# Antibody replacements against a dephospho-CoA kinase

The target was the GTP-dependent dephospho-CoA kinase of *Pyrobaculum arsenaticum*.

Target sequence: MTCYKLSRRRDLFAFPYPLTVWRDPPRSVEVVRDFVESYDIRHIYTVGDVVTRNFLEYGLAPTSVAVDEKTRRGIKVEGLGLYKRVIRVNNPPGYITEEAWAAVEEAVEGGVLIKVDGEEDMLSLAFIKLAPPRSVVAYGHYLGALVAIPVDWYRDSILRLFNYLEQCQQKA

Starting Fv, with heavy (HC) and light (LC) chains each numbered sequentially: VH: EVQLLESGGDLVQPGGSLRLSCAASGFTFSSYAMSWVRQAPGKGLEWVSYISGSGGRTNYADSVKGRFTISRDNSQNTLYLQMNSLRVEDTAVYICAKDWMYWYGYFDYWGQGTLVTVSS VL: DIQMTQSPSSLSASVGDRVTITCRASQGISSWLAWFQQKPGKAPKSLIYAASKLEDKVPTQFSGSGSGTDFTLTISSLQPEDFATYYCQQYYDYPYTFGGGTKVEIK

Co-folded model of the target and the binder:
Amino acid sequence: MTCYKLSRRRDLFAFPYPLTVWRDPPRSVEVVRDFVESYDIRHIYTVGDVVTRNFLEYGLAPTSVAVDEKTRRGIKVEGLGLYKRVIRVNNPPGYITEEAWAAVEEAVEGGVLIKVDGEEDMLSLAFIKLAPPRSVVAYGHYLGALVAIPVDWYRDSILRLFNYLEQCQQKA
Amino acid sequence: EVQLLESGGDLVQPGGSLRLSCAASGFTFSSYAMSWVRQAPGKGLEWVSYISGSGGRTNYADSVKGRFTISRDNSQNTLYLQMNSLRVEDTAVYICAKDWMYWYGYFDYWGQGTLVTVSS
Amino acid sequence: DIQMTQSPSSLSASVGDRVTITCRASQGISSWLAWFQQKPGKAPKSLIYAASKLEDKVPTQFSGSGSGTDFTLTISSLQPEDFATYYCQQYYDYPYTFGGGTKVEIK
């Protein structure tokens, strides 16, 4: 069981890692669809309300998803009922809490909607760490791009970001 | 409600051809992979073929490669199976199955099936 | 190809009995295994995905367990509607493959 807190080098967490798609939806989702079909990607995980809504709306249903409470009503109406297992976790900004980590451990097996009280952004790192081979983890870049990480190619590079996290006690 | 309705099963002679259809409703068809699964009389289930939501990726069981072609028409919400060079061992009920996700491999909904009989 | 060996091929049981059905994969498939129920002349019905997760509206007498190569479907107390044939299916890799089936008959 694991808890992490962002400590330093926040700039590296904002780097637009490959693959970064500088296109508006639905085009951004279409690029990812072409990629997953061309490279036999079996699992798609989305982190964030906008990314998740776009993938569901434009027909690339993710294996599991993580969203926060802020847009819950709108997102649920647009396809979140697909996910048969719903896990609610607390996750303060800049953390990956023990319960969030455990939720991602379950979610990588598929069919899970993680509802985050707090911020879900850091869960993308947990997904990148824990996803099986032939997975893509997708999240939004603050400049408006879609980031889609194929874990077979880039997991080890991205996991170096854990050097800038600290182990923490479970935050209540 | 998800509904899958197969059609096109018939009696054909060995070496013949047949095209099966599966009409889909109750979900956004293009968002999900689809499969054909068959069941010979009194036998178990055998996966036949898979197609991605866009139709851009297909896969086949070895027993049917080169003879069967899976396709889909997303504008008409219809899945197809073109069966050529049919053999007696292809005799089965052919069942349309919906992937739970775009490309997951677990089938959450199944059709009733259509019977294909190959005999001389 | 990943072969799925399912046992027993059939069994006879009475209402209220505990029934255990096993499925073995020829290689590791993690937890990517499903269980289906099929009644004569009917389409298969999905019961369990990811080895242990119950499908919506599936009664709680059904449970699944296992990972890797060895998997079990348990019916804790058979009901009259549970007499059917049960199949496991791996979805780890192509071609997807099914076990040979287990017919559960009334004693």
């Amino acid at each position: 069981m694991t808890c992490y807190k962002l400590s330093r080098r926040r700039d590296l967490f904002a780097f637009p890692y490959p693959l970064t798609v500088w296109r508006d939806p639905p085009r951004s989702v279409e690029v990812v669809r072409d990629f997953v079909e061309s490279y036999d990607i079996r699992h798609i995980y989305t982190v964030g309300d906008v990314v998740t809504r776009n993938f569901l709306e434009y027909g690339l249903a993710p294996t599991s998803v993580a969203v926060d409470e802020k847009t819950r009503r709108g997102i649920k109406v647009e396809g979140l009922g697909l996910y048969k297992r719903v896990i609610r976790v607390n996750n303060p900004p800049g953390y990956i809490t023990e319960e969030a980590w455990a939720a991602v451990e379950e979610a990588v097996e598929g069919g899970v909607l993680i509802k985050v009280d707090g911020e879900e952004d850091m869960l993308s790192l947990a997904f990148i760490k824990l996803a099986p081979p032939r997975s893509v983890v997708a999240y939004g870049h603050y400049l408006g791009a879609l980031v889609a990480i194929p874990v077979d190619w880039y997991r080890d590079s991205i996991l170096r970001l854990f050097n800038y996290l600290e182990q923490c006690q479970q935050k209540a | 409600e998800v509904q899958l309705l197969e059609s096109g099963g018939d009696l054909v002679q060995p070496g013949g051809s047949l095209r099966l259809s599966c009409a889909a409703s109750g979900f956004t068809f293009s968002s999900y992979a689809m499969s054909w699964v068959r069941q010979a009389p009194g036998k178990g289930l055998e996966w036949v073929s898979y197609i991605s939501g866009s139709g851009g990726r297909t896969n086949y069981a070895d027993s049917v490669k080169g003879r069967f072609t899976i396709s889909r028409d997303n504008s008409q919400n219809t899945l197809y199976l073109q069966m050529n060079s049919l053999r007696v061992e292809d005799t089965a009920v052919y069942i349309c199955a919906k992937d739970w996700m775009y490309w997951y491999g677990y089938f959450d909904y199944w059709g009733q099936g259509t019977l294909v009989t190959v005999s001389s | 190809d990943i072969q799925m060996t399912q046992s027993p091929s059939s069994l006879s049981a009475s209402v209220g009995d505990r029934v255990t059905i096993t499925c073995r994969a020829s290689q590791g498939i993690s937890s990517w295994l499903a269980w289906f129920q099929q009644k004569p002349g009917k389409a298969p019905k999905s019961l369990i995905y990811a080895a242990s997760k119950l499908e919506d509206k599936v009664p709680t007498q059904f449970s699944g367990s296992g990972s890797g190569t060895d998997f079990t479907l348990t019916i804790s107390s058979l009901q009259p509607e549970d007499f059917a044939t049960y199949y496991c299916q791996q979805y780890y890799d192509y071609p997807y493959t099914f076990g040979g089936g287990t017919k559960v008959e009334i004693k």

Nothing was measured at the bench; all structures and effects on binding were computed predictions.

## Mutant 1

The replacements were W to T at HC position 100 and W to D at HC position 103. HC W100 had hydrogen-bonded to the target's L82 backbone and rested against K84 and G111, while HC W103 lay across target V36, E37, D40 and R42.

The pair was expected to hurt badly, and the starting design remained the running best. No reliable complex emerged. Losing two large rings, and placing a carboxylate near acidic target residues, could both have contributed.

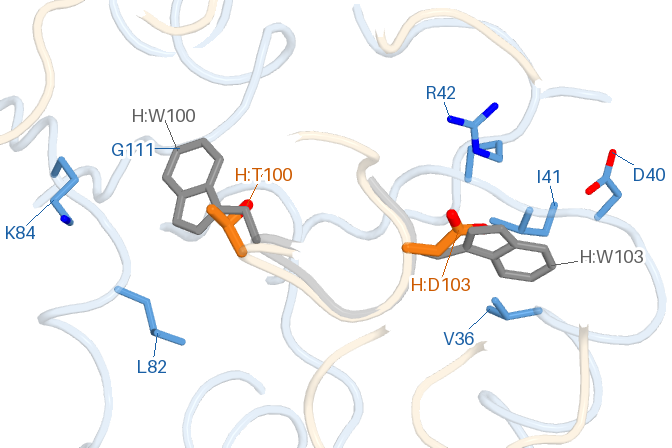
HC W to T at 100 and W to D at 103 near target V36, D40, R42, L82 and K84, with old side chains gray, new ones orange and target residues blue. In every panel, a dashed line is a polar contact in that particular model; a bond that most other predictions lack is treated as absent in the text.

## Mutant 2

Next came Y to A at HC position 50 and D to E at HC position 99, neither in steady contact with the target.

This was expected to hurt, and was dropped. The new residues also lacked steady contacts, but LC D56 lost its salt bridge to target K84, suggesting an indirect effect.

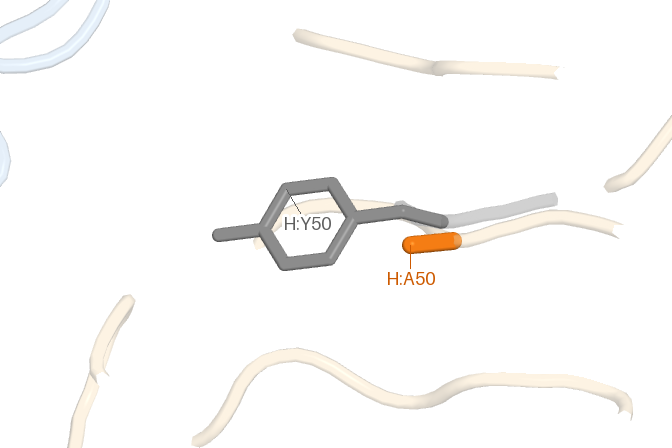
HC Y to A at 50, with no target residue near enough to draw.

## Mutant 3

This mutant combined G to N at HC position 56 with A to H at LC position 50. The old residues had grazed target E37 and E109, respectively.

Predicted binding hardly moved, so the running best stood. LC H50 settled against target E109, while HC N56 remained marginal. Contacts gained and lost elsewhere may have cancelled out.

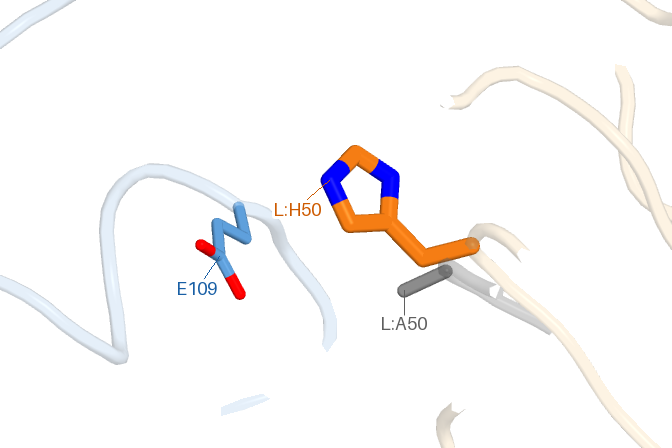
LC A to H at 50 beside target E109.

## Mutant 4

Three HC residues without steady target contacts changed: Y to A at position 50, G to P at position 53 and N to Y at position 59.

Together they were expected to help, and this became the running best. HC Y59 hydrogen-bonded to target D40, HC P53 brushed target E37, and HC A50 stayed out of contact. Tyrosine's longer reach offered a plausible explanation, although no replacement was isolated.

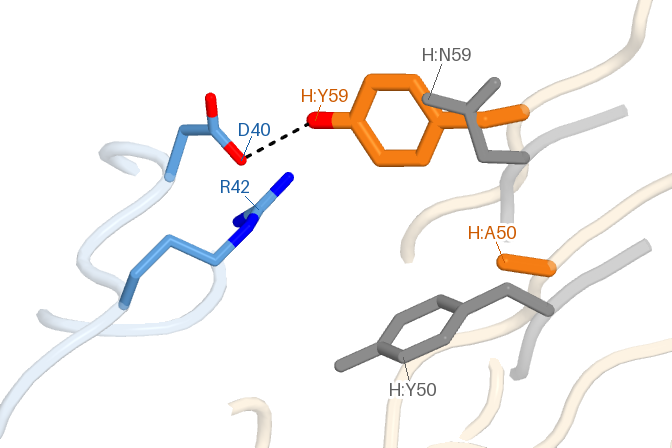
HC N to Y at 59 and Y to A at 50, with target D40 and R42.

## Mutant 5

The HC received P to G at position 53, W to F at position 103 and G to D at position 105. The proline had skimmed target E37, the tryptophan had leaned on target R42, and the glycine had no stable partner.

The combination was expected to hurt severely and was discarded. The antibody could not be placed with confidence, leaving no contacts to interpret. One possibility was that a charged side chain at HC 105 disturbed the binding loop.

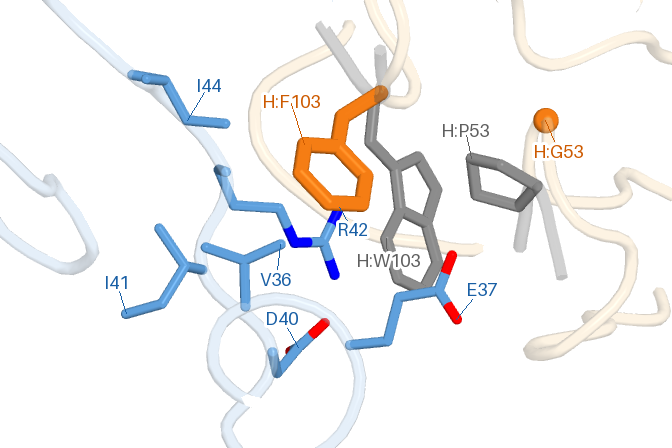
HC W to F at 103 and P to G at 53, with target V36, E37, D40 and R42.

## Mutant 6

Here G to D at HC position 56 and W to Y at HC position 100 accompanied K to L at LC position 53. HC G56 had bordered target E37, HC W100 had engaged target L82, K84 and G111, and LC K53 had hydrogen-bonded to the target's G110 backbone.

These replacements were expected to hurt greatly, and none was kept. HC Y100 retained the tryptophan's partners, LC L53 traded the hydrogen bond for contact with target R85, and HC D56 sat close to target E37. Repulsion between those carboxylates was a likely contributor, though untested alone.

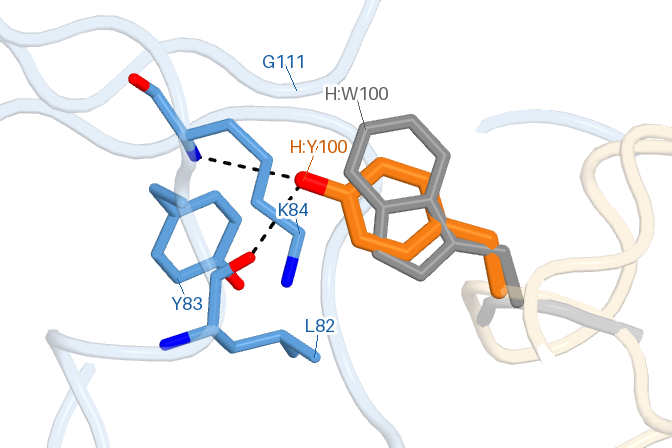
HC W to Y at 100 among target L82, Y83, K84 and G111.

## Mutant 7

S to D at HC position 30 was paired with P to G at HC position 53. The serine had no lasting contact, and the proline only a glancing one with target E37.

The expected effect was neutral, leaving the running best unchanged. HC D30 just reached target G59, and HC G53 made no steady contact. Both positions appeared peripheral.

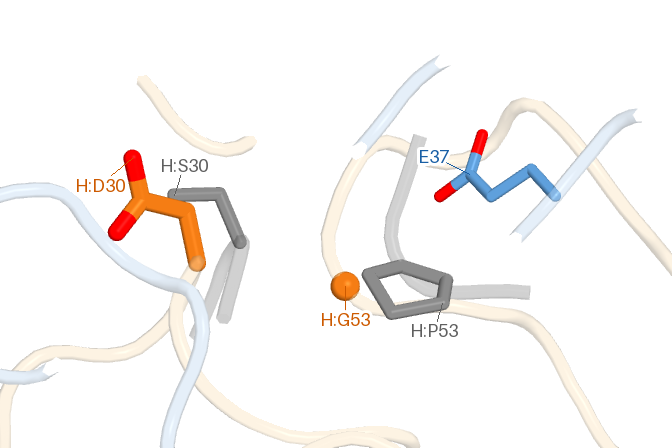
HC P to G at 53 and S to D at 30, with target E37.

## Mutant 8

P to G at HC position 53 and W to F at HC position 103 returned, now with Y to W at LC position 92. The old residues had, respectively, brushed target E37, pressed against target R42 and grazed target R134.

Expected to help slightly, this set became the running best. HC F103 contacted target V36, E37 and R42, while LC W92 covered target P132 and hydrogen-bonded through its backbone to target R134. Better aromatic packing may have explained the gain. Tolerance of the two HC replacements here also cast suspicion on HC D105 in mutant 5.

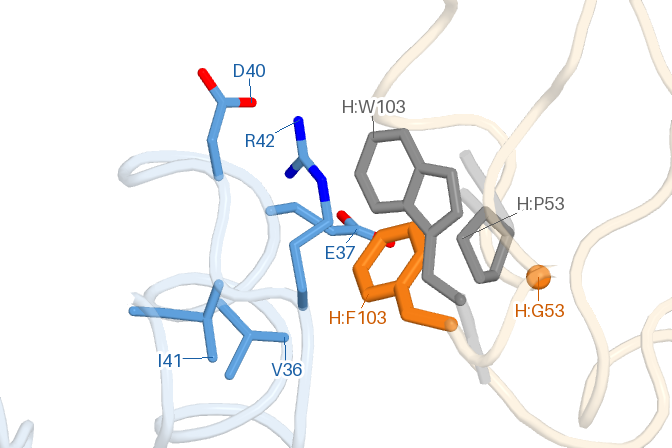
HC W to F at 103 and P to G at 53 near target V36, E37, D40, I41 and R42.

## Mutant 9

The sole replacement was M to F at HC position 101, where methionine had nestled against target T63, L82 and Y83.

It was expected neither to help nor to hurt, and was set aside. The ring kept those partners and added target P62 and G111, but LC K53 lost its salt bridge to target E106, perhaps offsetting the extra packing.

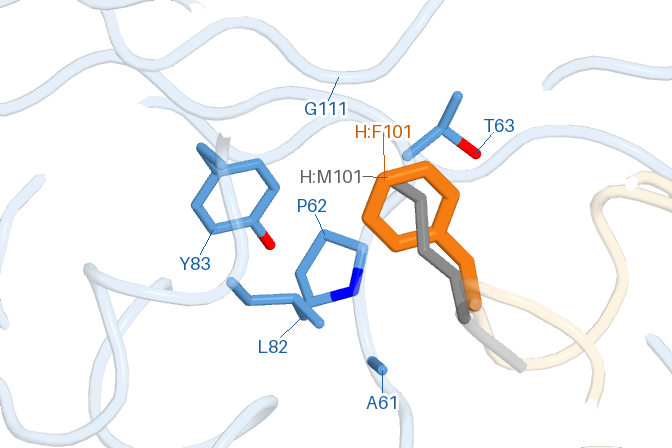
HC M to F at 101 among target P62, T63, L82, Y83 and G111.

## Mutant 10

Y to K at HC position 59 replaced the tyrosine that had hydrogen-bonded to target D40.

Lysine was expected to hurt, so tyrosine stayed. HC K59 did form a salt bridge with target D40, but HC Y102 lost its backbone hydrogen bond to target A61. The charge pair may have been a poor substitute for a rigid ring that helped position the interface.

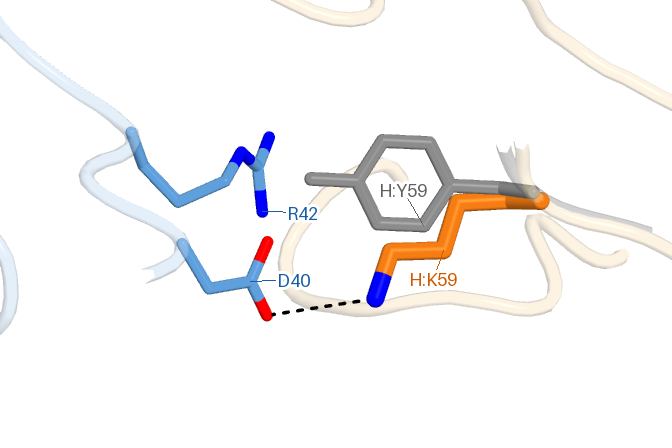
HC Y to K at 59 with target D40 and R42.

## Mutant 11

M to F at HC position 101 was combined with S to R at LC position 30. The methionine had touched target T63, L82 and Y83; the serine had no regular partner.

This pairing was expected to help a little and became the running best. HC F101 again added target P62 and G111, and LC R30 lay against target P132. Since phenylalanine alone had been neutral, arginine probably tipped the balance, apparently through packing, though it may have needed the phenylalanine.

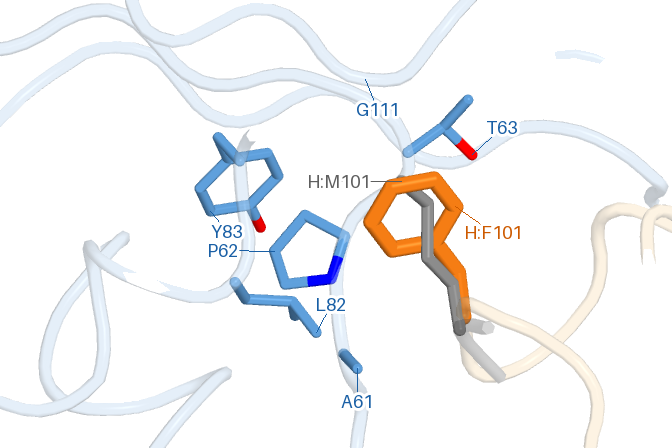
HC M to F at 101 with target A61, P62, T63, L82, Y83 and G111.

## Mutant 12

Two LC residues reverted: R to S at position 30 and W to Y at position 92. Both had contacted target P132, with the tryptophan also reaching P133 and bonding through its backbone to R134.

The reversions were expected to hurt slightly and were not retained. LC Y92 preserved the backbone bond, but neither new residue packed against the target prolines, suggesting that covering them was modestly useful.

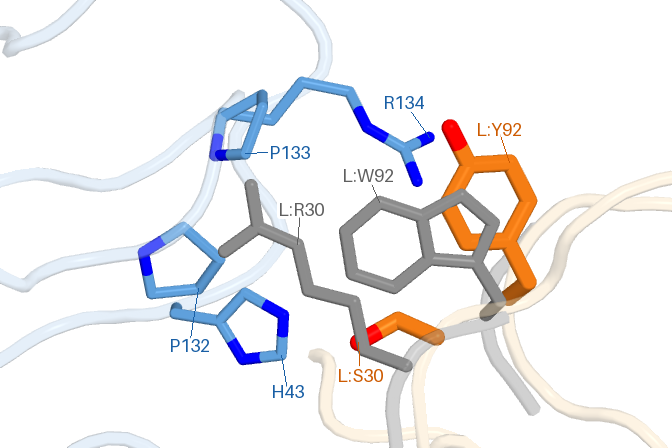
LC W to Y at 92 and R to S at 30 near target H43, P132, P133 and R134.

## Mutant 13

F to M at HC position 101 went with W to Y at LC position 92. The phenylalanine had touched target P62, T63, L82, Y83 and G111, and the tryptophan target P132 through R134.

The running best held, as this mutant was expected to hurt. HC M101 gave up target P62 and G111, LC Y92 merely grazed target R42, and LC R30 slipped off target P132. Thinner packing at both patches was the likely cost.

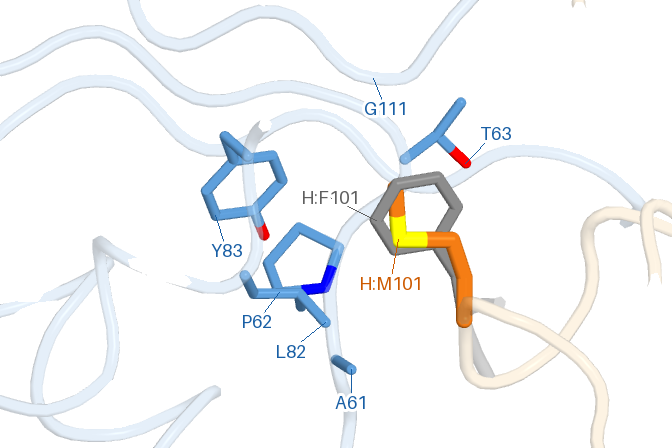
HC F to M at 101 beside target P62, T63, L82, Y83 and G111.

## Mutant 14

K to R at HC position 98 accompanied W to N at LC position 92. The lysine had no consistent contact, whereas the tryptophan had engaged target P132, P133 and R134.

These too were expected to hurt and were left behind. HC R98 scarcely reached target L82. LC N92 made a backbone hydrogen bond to target R42 but lost the proline contacts, plausibly because a small polar amide could not replace a broad ring.

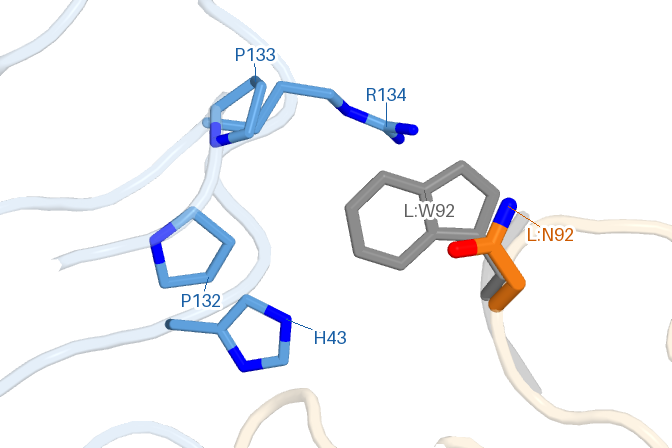
LC W to N at 92 with target H43, P132, P133 and R134.

## What the predictions favored

Mutant 11 was the overall best, with a confidently modelled interface, and its accumulated replacements were expected to help greatly relative to the start. It carried HC A50, Y59, F101 and F103, and LC R30 and W92.

Final sequence: VH: EVQLLESGGDLVQPGGSLRLSCAASGFTFSSYAMSWVRQAPGKGLEWVSAISGSGGRTYYADSVKGRFTISRDNSQNTLYLQMNSLRVEDTAVYICAKDWFYFYGYFDYWGQGTLVTVSS VL: DIQMTQSPSSLSASVGDRVTITCRASQGIRSWLAWFQQKPGKAPKSLIYAASKLEDKVPTQFSGSGSGTDFTLTISSLQPEDFATYYCQQYWDYPYTFGGGTKVEIK

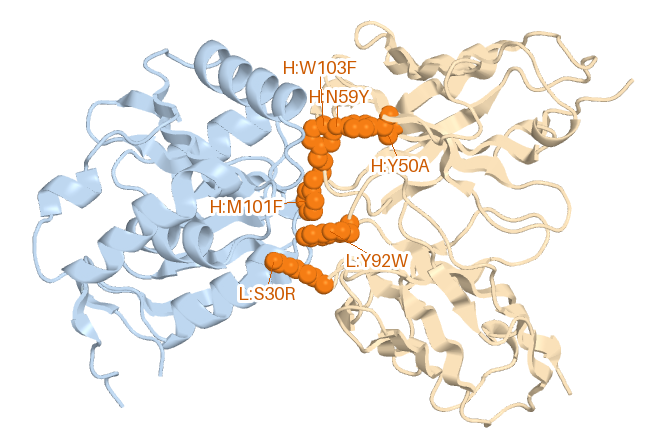
The final complex, with the target pale blue, the binder pale orange and side chains differing from the start as orange spheres.

The predictions favored an aromatic run at HC 100 to 104. HC W100 and F101 covered the target surface around L82 and G111, HC Y102 and F103 met the target helix bearing R33, V36 and E37, and HC Y104 lay against target T63, E109 and G110. Large side chains, LC W92 and R30, suited the target's proline patch around P132.

Around this core, the preferred design offered hydroxyls to target acids: HC S52, S54 and Y102 to E37, and HC Y59 to D40. It also retained salt bridges from LC K53 to target E106 and E109, LC E55 and D56 to target K84, and LC D93 to target R42 and R134.

The predictions disfavored lysine at HC 59. On the less direct evidence of combined replacements, they also argued against aspartate at HC 56, 103 or 105, and against smaller side chains at HC 100 or LC 92.